# A minibinder against a Methanosarcinales PIN domain protein

Picture a methionine on the face of a helix, its greasy, flexible side chain surrounded by a binder's aromatic rings. It belongs to our target, a PIN domain-containing protein from Methanosarcinales, and the binder is a 63-residue helical miniprotein. Every structure and binding effect here is computed rather than measured.

Target sequence: MLLVVDANILFSAIIARSKTCDLMFSERLQLIAPEFLFIELEEHKDEIIAKSSLSEDDFDEFVNLLKERIDIIPGQEFERFLTEYFALAMRFDAAIWSNDKRLKKQSLIKVFSTSDLILSLSLI

Starting binder: SPFGFSPDETQAELRRRFDDFKRRERAASPDGRVSLEAARAFFRALAEWGEENPAQYRKIFGQ

Computed backbone of the complex, before any changes:
């Protein structure tokens, strides 16, 4: 299953280390993200370290693991980052992994919540 | 707009434009995929349409 990862999913995986983290490393998922996502992650590094109790070295190591796990697509547009997620999904015929319920109203791109993924992968 | 979005665009009309756009771009593409530049152009135009038509945008996108 090919998914575009949004920022809140990535932050949740680092901070909470819950099922979101387990899903990120599932062999059943192929993950892509715009390059802007990791720029934003670095900008919030101090907040994430504080919330996660990670050391700076542990944060850097984990981010490097995520960069190896996620196919990072160079970004050209920073003004409309939702446009970038939808553009990647169209380009690669991917769904979006997001817990934003408002994204589920549109019908252009399939959106899976974390709960949707847990259920879907359990039924396979 | 070059993609033909109307002020009273429906979910079904937007889906048709989306599918038609993908089909045309895939047919013209060497790798059978919509180029990232073309995909960005489509969604940028859709976002601009949404700014011009906020009530209709909220009906479709919930925002």
């Amino acid at each position: 299953m090919l998914l575009v990862v949004d920022a809140n999913i990535l932050f949740s995986a680092i901070i909470a280390r819950s099922k979101t983290c387990d899903l990120m490393f599932s062999e059943r998922l192929q993950l892509i993200a715009p390059e802007f996502l990791f720029i934003e992650l670095e900008e919030h590094k101090d907040e994430i370290i504080a919330k996660s109790s990670l050391s700076e070295d542990d944060f850097d190591e984990f981010v490097n693991l995520l960069k190896e796990r996620i196919d990072i697509i160079p970004g050209q547009e920073f003004e409309r980052f939702l446009t970038e997620y939808f553009a990647l999904a169209m380009r690669f015929d991917a769904a979006i992994w997001s817990n934003d319920k408002r994204l589920k109203k549109q019908s252009l791109i399939k959106v899976f919540s974390t709960s949707d993924l847990i259920l879907s992968l359990s039924l396979i | 707009s070059p993609f033909g979005f109307s002020p009273d665009e429906t979910q079904a009309e937007l889906r048709r434009r989306f599918d038609d756009f993908k089909r045309r771009e895939r047919a013209a593409s060497p790798d059978g995929r919509v180029s990232l530049e073309a995909a960005r152009a489509f969604f940028r135009a859709l976002a601009e349409w949404g700014e011009e038509n906020p009530a209709q945008y909220r009906k479709i996108f919930g925002q």

That methionine is the target's Met90, met by the binder's Phe18, Phe21 and Phe43, among others. The target also offers nonpolar Phe86, Ala87 and Leu108, and charged Arg80, Glu84, Arg91 and Asp93. Each round makes substitutions in the working design, our best binder so far, and is judged against it.

## 1. Lys22→Arg + Val34→Ile

The modelled interaction is essentially unchanged, so we keep the starting design. Both new side chains still touch the target's Met90. Arg22 gains a salt bridge to the target's Asp93, but the binder's Asp31 loses its bridge to Arg91, perhaps an even trade.

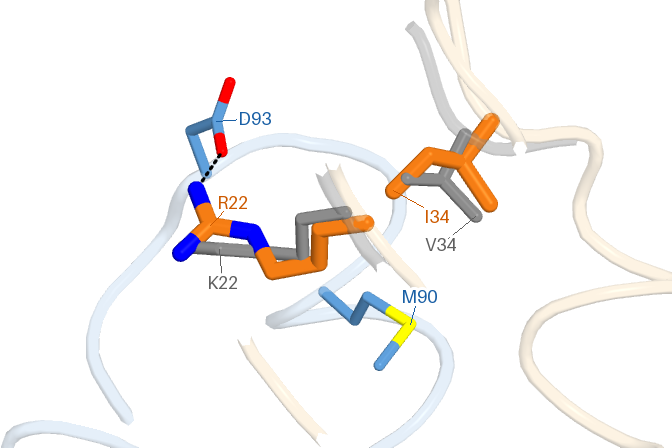
Lys22→Arg and Val34→Ile near Met90 and Asp93, with old side chains gray, new ones orange and target residues blue. Each close-up shows one of several predicted models, with close polar atoms joined by dashes; the text counts only contacts that most of the models share.

## 2. Leu14→Phe + Val34→Pro

This pair is predicted to bind better and becomes the working design. In helix 1, Phe14 offers the target's Leu108 a broader surface. Pro34, in the loop, stays against Met90 but gives up a backbone hydrogen bond to Arg91. Proline may stiffen the loop, though either substitution could be responsible.

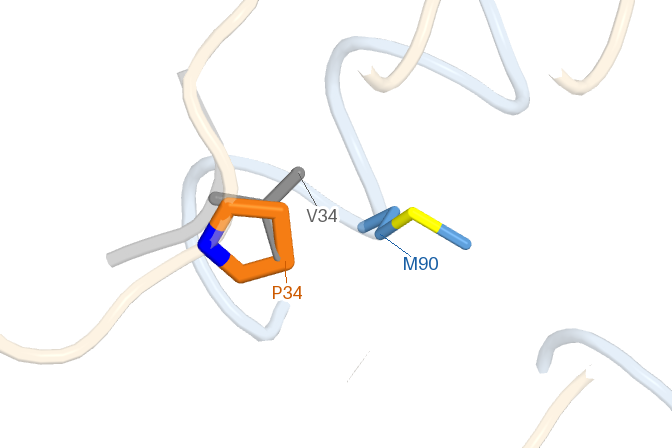
Val34→Pro beside the target's Met90.

## 3. Arg33→Tyr + Glu51→Lys

Predicted binding is far worse, and we discard the pair. No reliable arrangement of the complex emerges. Replacing Arg33 removes a like charge near the target's Arg91, but Lys51 puts a positive charge where glutamate paired with the target's Arg80, a plausible source of trouble.

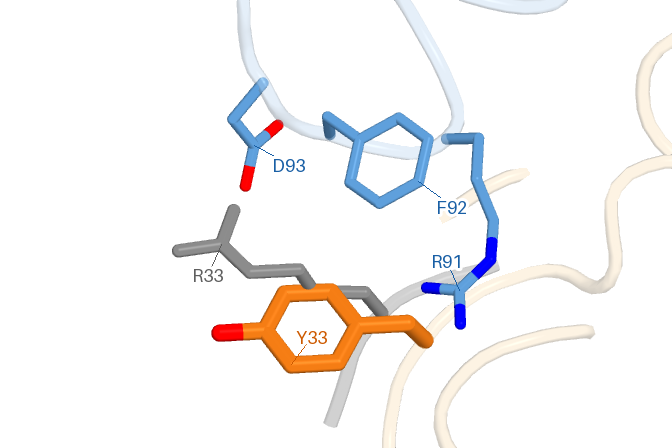
Arg33→Tyr with the target's Arg91, Phe92 and Asp93.

## 4. Phe43→Val + Phe61→Trp

The modelled interaction gets much weaker, and the binder cannot be placed with confidence. Phe43, in helix 2, spans the target's Thr83, Phe86, Ala87 and Met90, and valine is probably too short for that. Tryptophan might also crowd the target's Leu108. Neither stays.

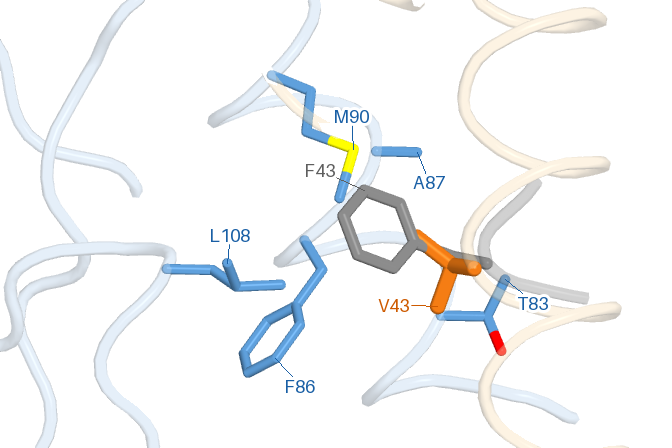
Phe43→Val with the target's Thr83, Phe86, Ala87 and Met90.

## 5. Phe14→Asn + Ala39→Thr

These substitutions are predicted to destabilize the complex and are dropped. Thr39 keeps alanine's contacts and adds a hydrogen bond to the backbone of the target's Ala87. Small, polar Asn14, however, lets go of Leu108, and that lost cover may outweigh the new bond.

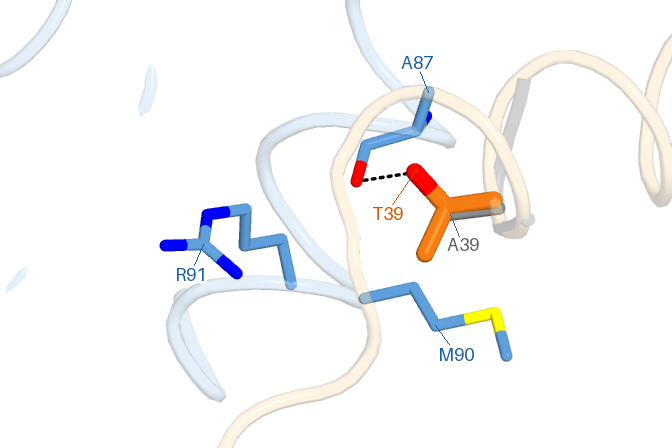
Ala39→Thr with the target's Ala87, Met90 and Arg91.

## 6. Arg26→Glu + Phe43→Leu + Arg44→Glu

This variant is predicted to bind far worse, so we leave it behind. Position 26 has no lasting contact either way. Glu44 trades a salt bridge with the target's Glu77 for one with Arg80. Leu43 reaches the same target residues as phenylalanine, but touching the same neighbours need not mean filling the same space.

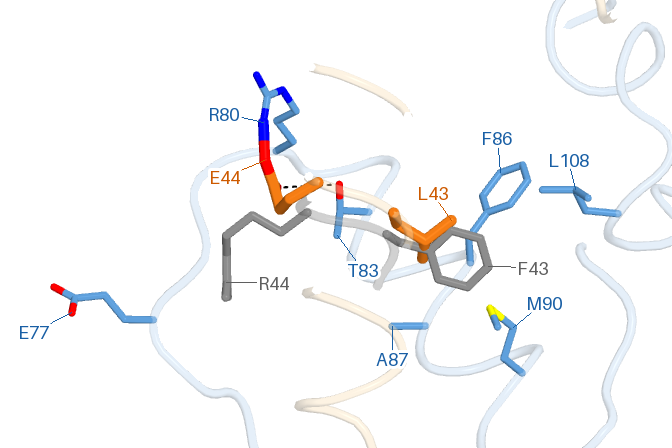
Phe43→Leu and Arg44→Glu with the target's Glu77, Arg80, Thr83, Phe86 and Met90.

## 7. Lys59→Arg + Phe61→Met

The modelled interaction gets stronger, and both are carried forward. Position 59 stays off the target. Further along helix 3, Phe61 touched the target's Leu108, whereas Met61 also reaches Phe86 and Gln106. A flexible chain may fit this spot better, although it is not tested alone.

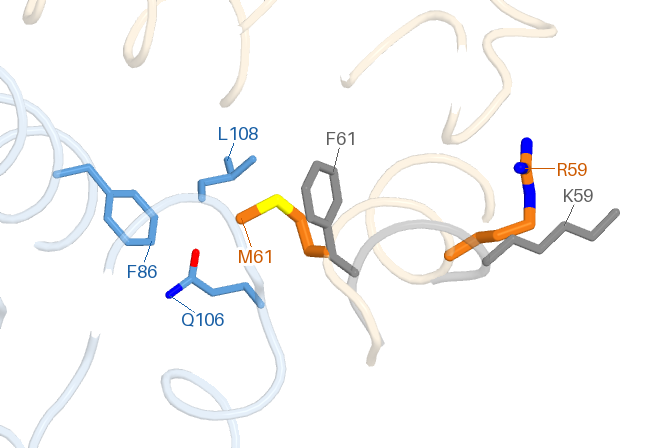
Phe61→Met and Lys59→Arg with the target's Phe86, Gln106 and Leu108.

## 8. Arg40→Asn + Tyr57→Trp

A large predicted destabilization rules this pair out. Arg40 forms a salt bridge with the target's Glu84 and a hydrogen bond to the backbone of Pro74. Short, neutral asparagine loses both and simply rests against Ala87. Trp57 gives up tyrosine's faint contact with the target's Leu82.

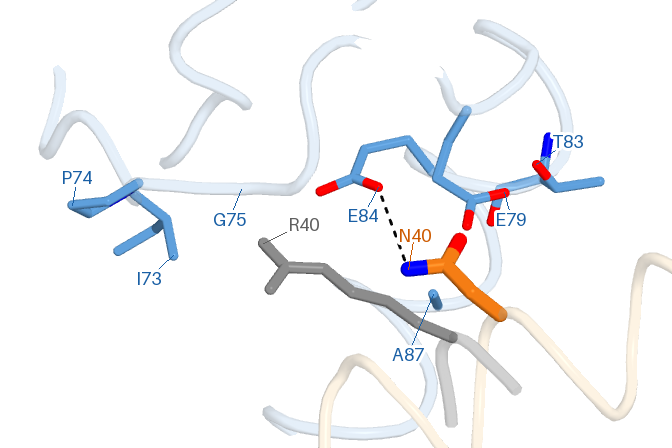
Arg40→Asn with the target's Pro74, Glu84 and Ala87.

## 9. Phe14→Ile + Phe43→Leu + Gln63→Asn

We get much weaker predicted binding and keep the working design. Ile14 loses the target's Leu108, so being hydrophobic seems insufficient without the right shape. Leu43 again keeps its neighbours, while the binder's last residue shifts from the target's Arg102 to Leu82.

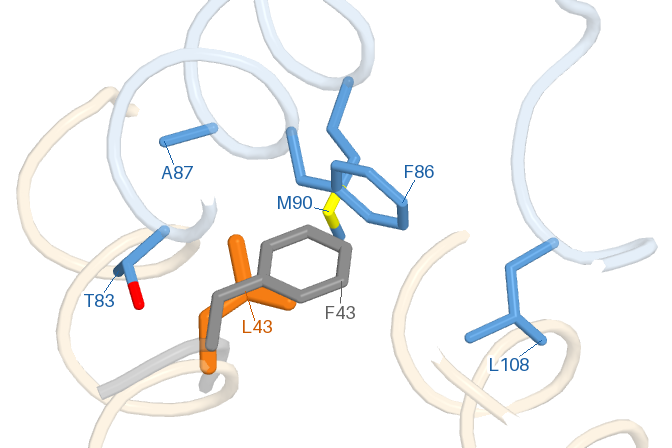
Phe43→Leu with the target's Thr83, Phe86, Ala87 and Met90.

## 10. Lys22→Phe + Phe43→His

The pair is predicted to bind far worse and is set aside. Both original residues touch the target's Met90, but the variant has no trustworthy placement to inspect. Histidine's smaller, polar ring may suit this largely nonpolar patch poorly; Phe22 could contribute too.

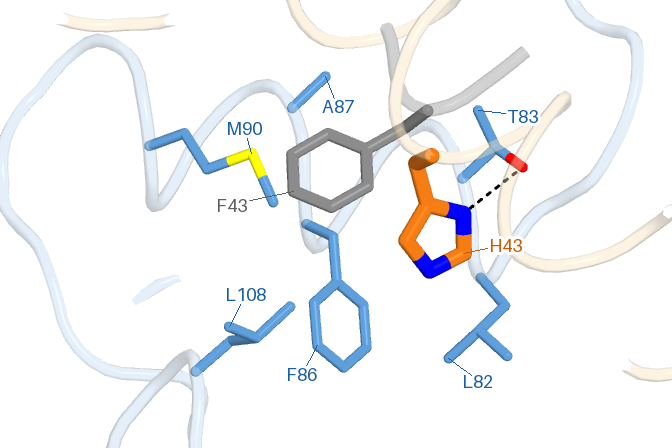
Phe43→His with the target's Thr83, Phe86, Ala87 and Met90.

## 11. Pro34→Asp + Ala39→Ser + Phe43→Lys

The modelled complex is greatly destabilized, with no dependable binding position, and nothing is kept. All three original side chains lie against the target's Met90. Surrounding a methionine with charges and a hydroxyl probably costs them water without supplying polar partners.

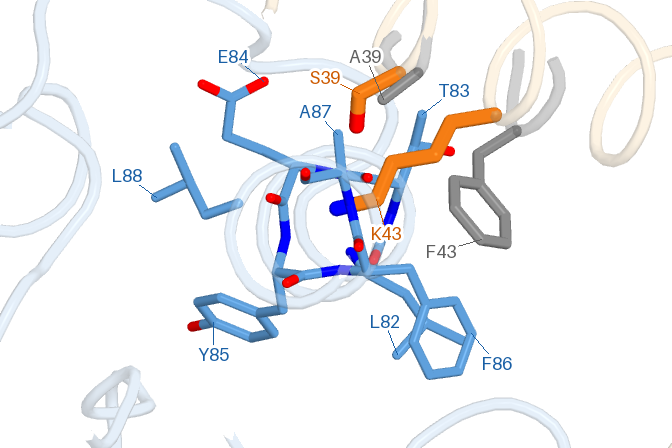
Phe43→Lys and Ala39→Ser, laid onto the earlier design's pose, with the target's Thr83, Phe86 and Ala87.

## 12. Phe18→Trp + Phe21→Ala + Ala47→Leu

Here the modelled interaction weakens sharply, and we move on without it. Trp18 still bridges the target's Met90 and Leu108, but Ala21 no longer reaches Met90. Leu47 touches the target's Phe86 instead of Arg80, and the binder's Met61 loses Phe86, which suggests crowding.

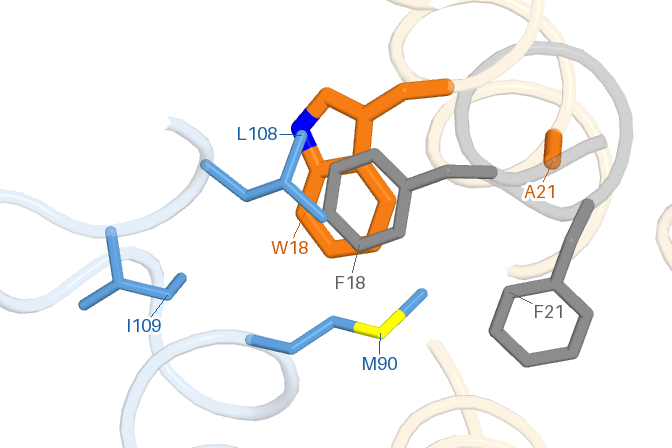
Phe18→Trp and Phe21→Ala with the target's Met90, Leu108 and Ile109.

## 13. Ser1→Gln + Arg26→Gln

Predicted binding improves, giving a new working design. Neither position, at the chain's start or in helix 1, holds a lasting contact with the target before or after. The contacts do not explain this gain.

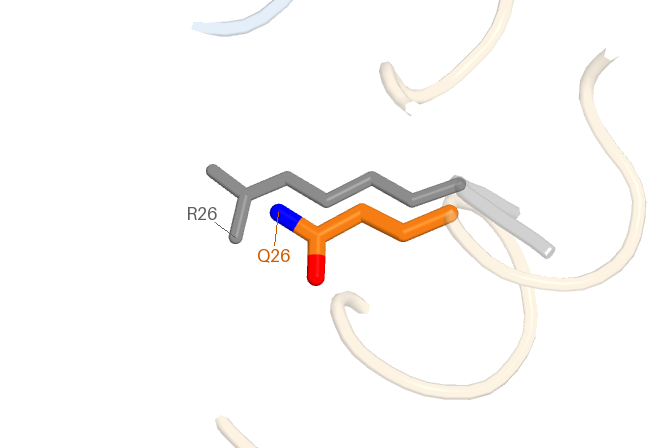
Arg26→Gln, with no target residue close enough to draw.

## 14. Asp31→Glu + Ser35→Asp

Predicted binding holds roughly level, so the working design stands. Glu31 only grazes the target's Arg91, where aspartate made a salt bridge, and Asp35 loses serine's faint touch there. The binder shifts, and new contacts, including its Lys22 pairing with the target's Asp93, may compensate.

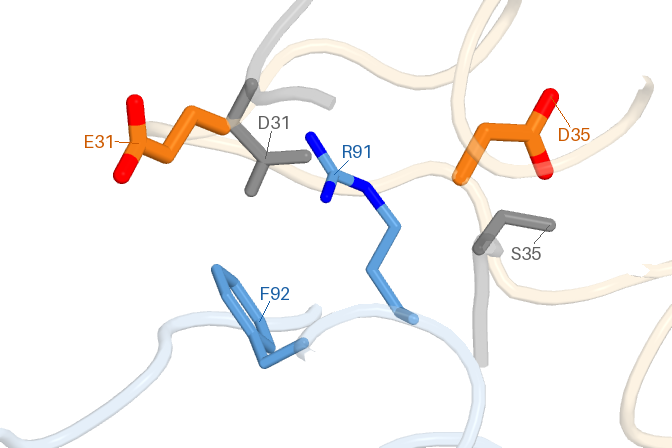
Asp31→Glu and Ser35→Asp with the target's Arg91 and Phe92, the old binder laid onto the new pose.

## 15. Glu9→Met + Arg17→Ile + Arg33→Met

These substitutions are predicted to stabilize the complex, and we adopt all three. Positions 9 and 17 make no lasting target contact. In the loop, Arg33 only brushed the target, while Met33 settles against its Arg91 and Asp93. A neutral chain may lie more comfortably along that arginine, but the credit cannot be divided.

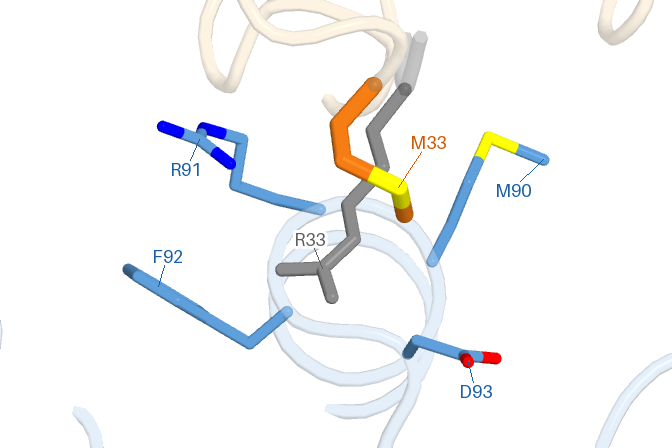
Arg33→Met with the target's Met90, Arg91, Phe92 and Asp93.

## 16. Pro34→Glu + Met61→Val

The modelled interaction becomes far weaker, and both are rejected. Glu34 leaves the target's Met90. Val61 keeps Leu108 and gains backbone hydrogen bonding with Ser107, but loses Phe86 and Gln106. New hydrogen bonds apparently do not repay the lost packing.

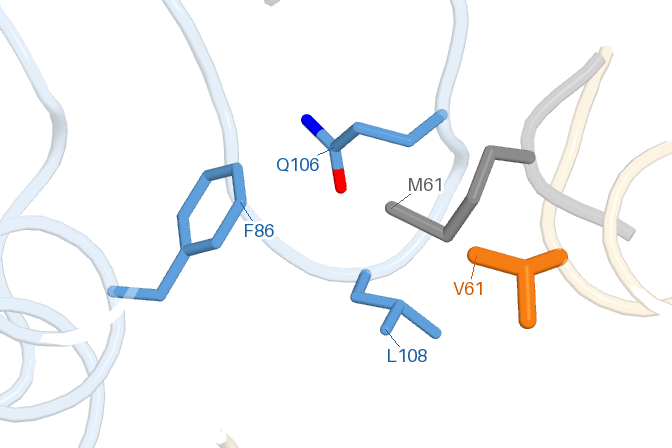
Met61→Val with the target's Phe86, Gln106 and Leu108.

## 17. Arg44→Ile + Met61→Lys

This pair is predicted to bind much worse and is not retained. Ile44 makes firmer contact with the target's Thr83. Lys61, however, leaves Phe86 and Leu108 and merely skims the target's Lys105, Gln106 and Ser107. It has methionine's reach, but its charge probably disfavors that nonpolar spot.

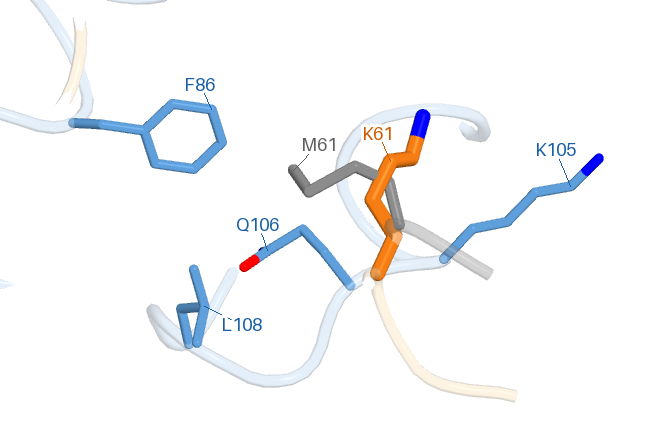
Met61→Lys with the target's Phe86, Lys105, Gln106 and Leu108.

## What this target wants

The best design comes from round 15 and carries the substitutions of rounds 2, 7, 13 and 15. It is predicted to bind far better than the start, with a confidently modelled interface.

Final binder: QPFGFSPDMTQAEFRRIFDDFKRREQAASPDGMPSLEAARAFFRALAEWGEENPAQYRRIMGQ

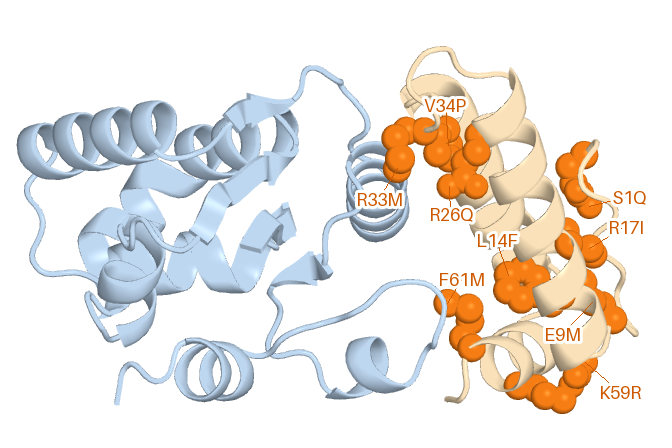
The final complex, target pale blue and binder pale orange, with side chains that differ from the start as orange spheres.

Because substitutions always come in groups, preferences at single positions are inferences. The predictions favor nonpolar cover for the target's Met90, supplied by the binder's Phe18, Phe21, Pro34, Ala39 and Phe43. Every variant replacing Phe43 fares far worse. Around the target's Leu108, they favor an aromatic ring at binder position 14 and a flexible, uncharged methionine at 61, which also reaches Phe86.

At the edges, the favored design lays Met33 and Leu36 along the target's Arg91 and hydrogen-bonds Arg15 to Ser107. It pairs the binder's Arg40 with Glu84, Glu51 with Arg80 and, perhaps less critically, Asp31 with Arg91.

The predictions argue against shrinking the binder's aromatic side chains, putting charge at 34, 43 or 61, disrupting the charge pairs at 40 and 51, and giving up nonpolar packing for an extra hydrogen bond.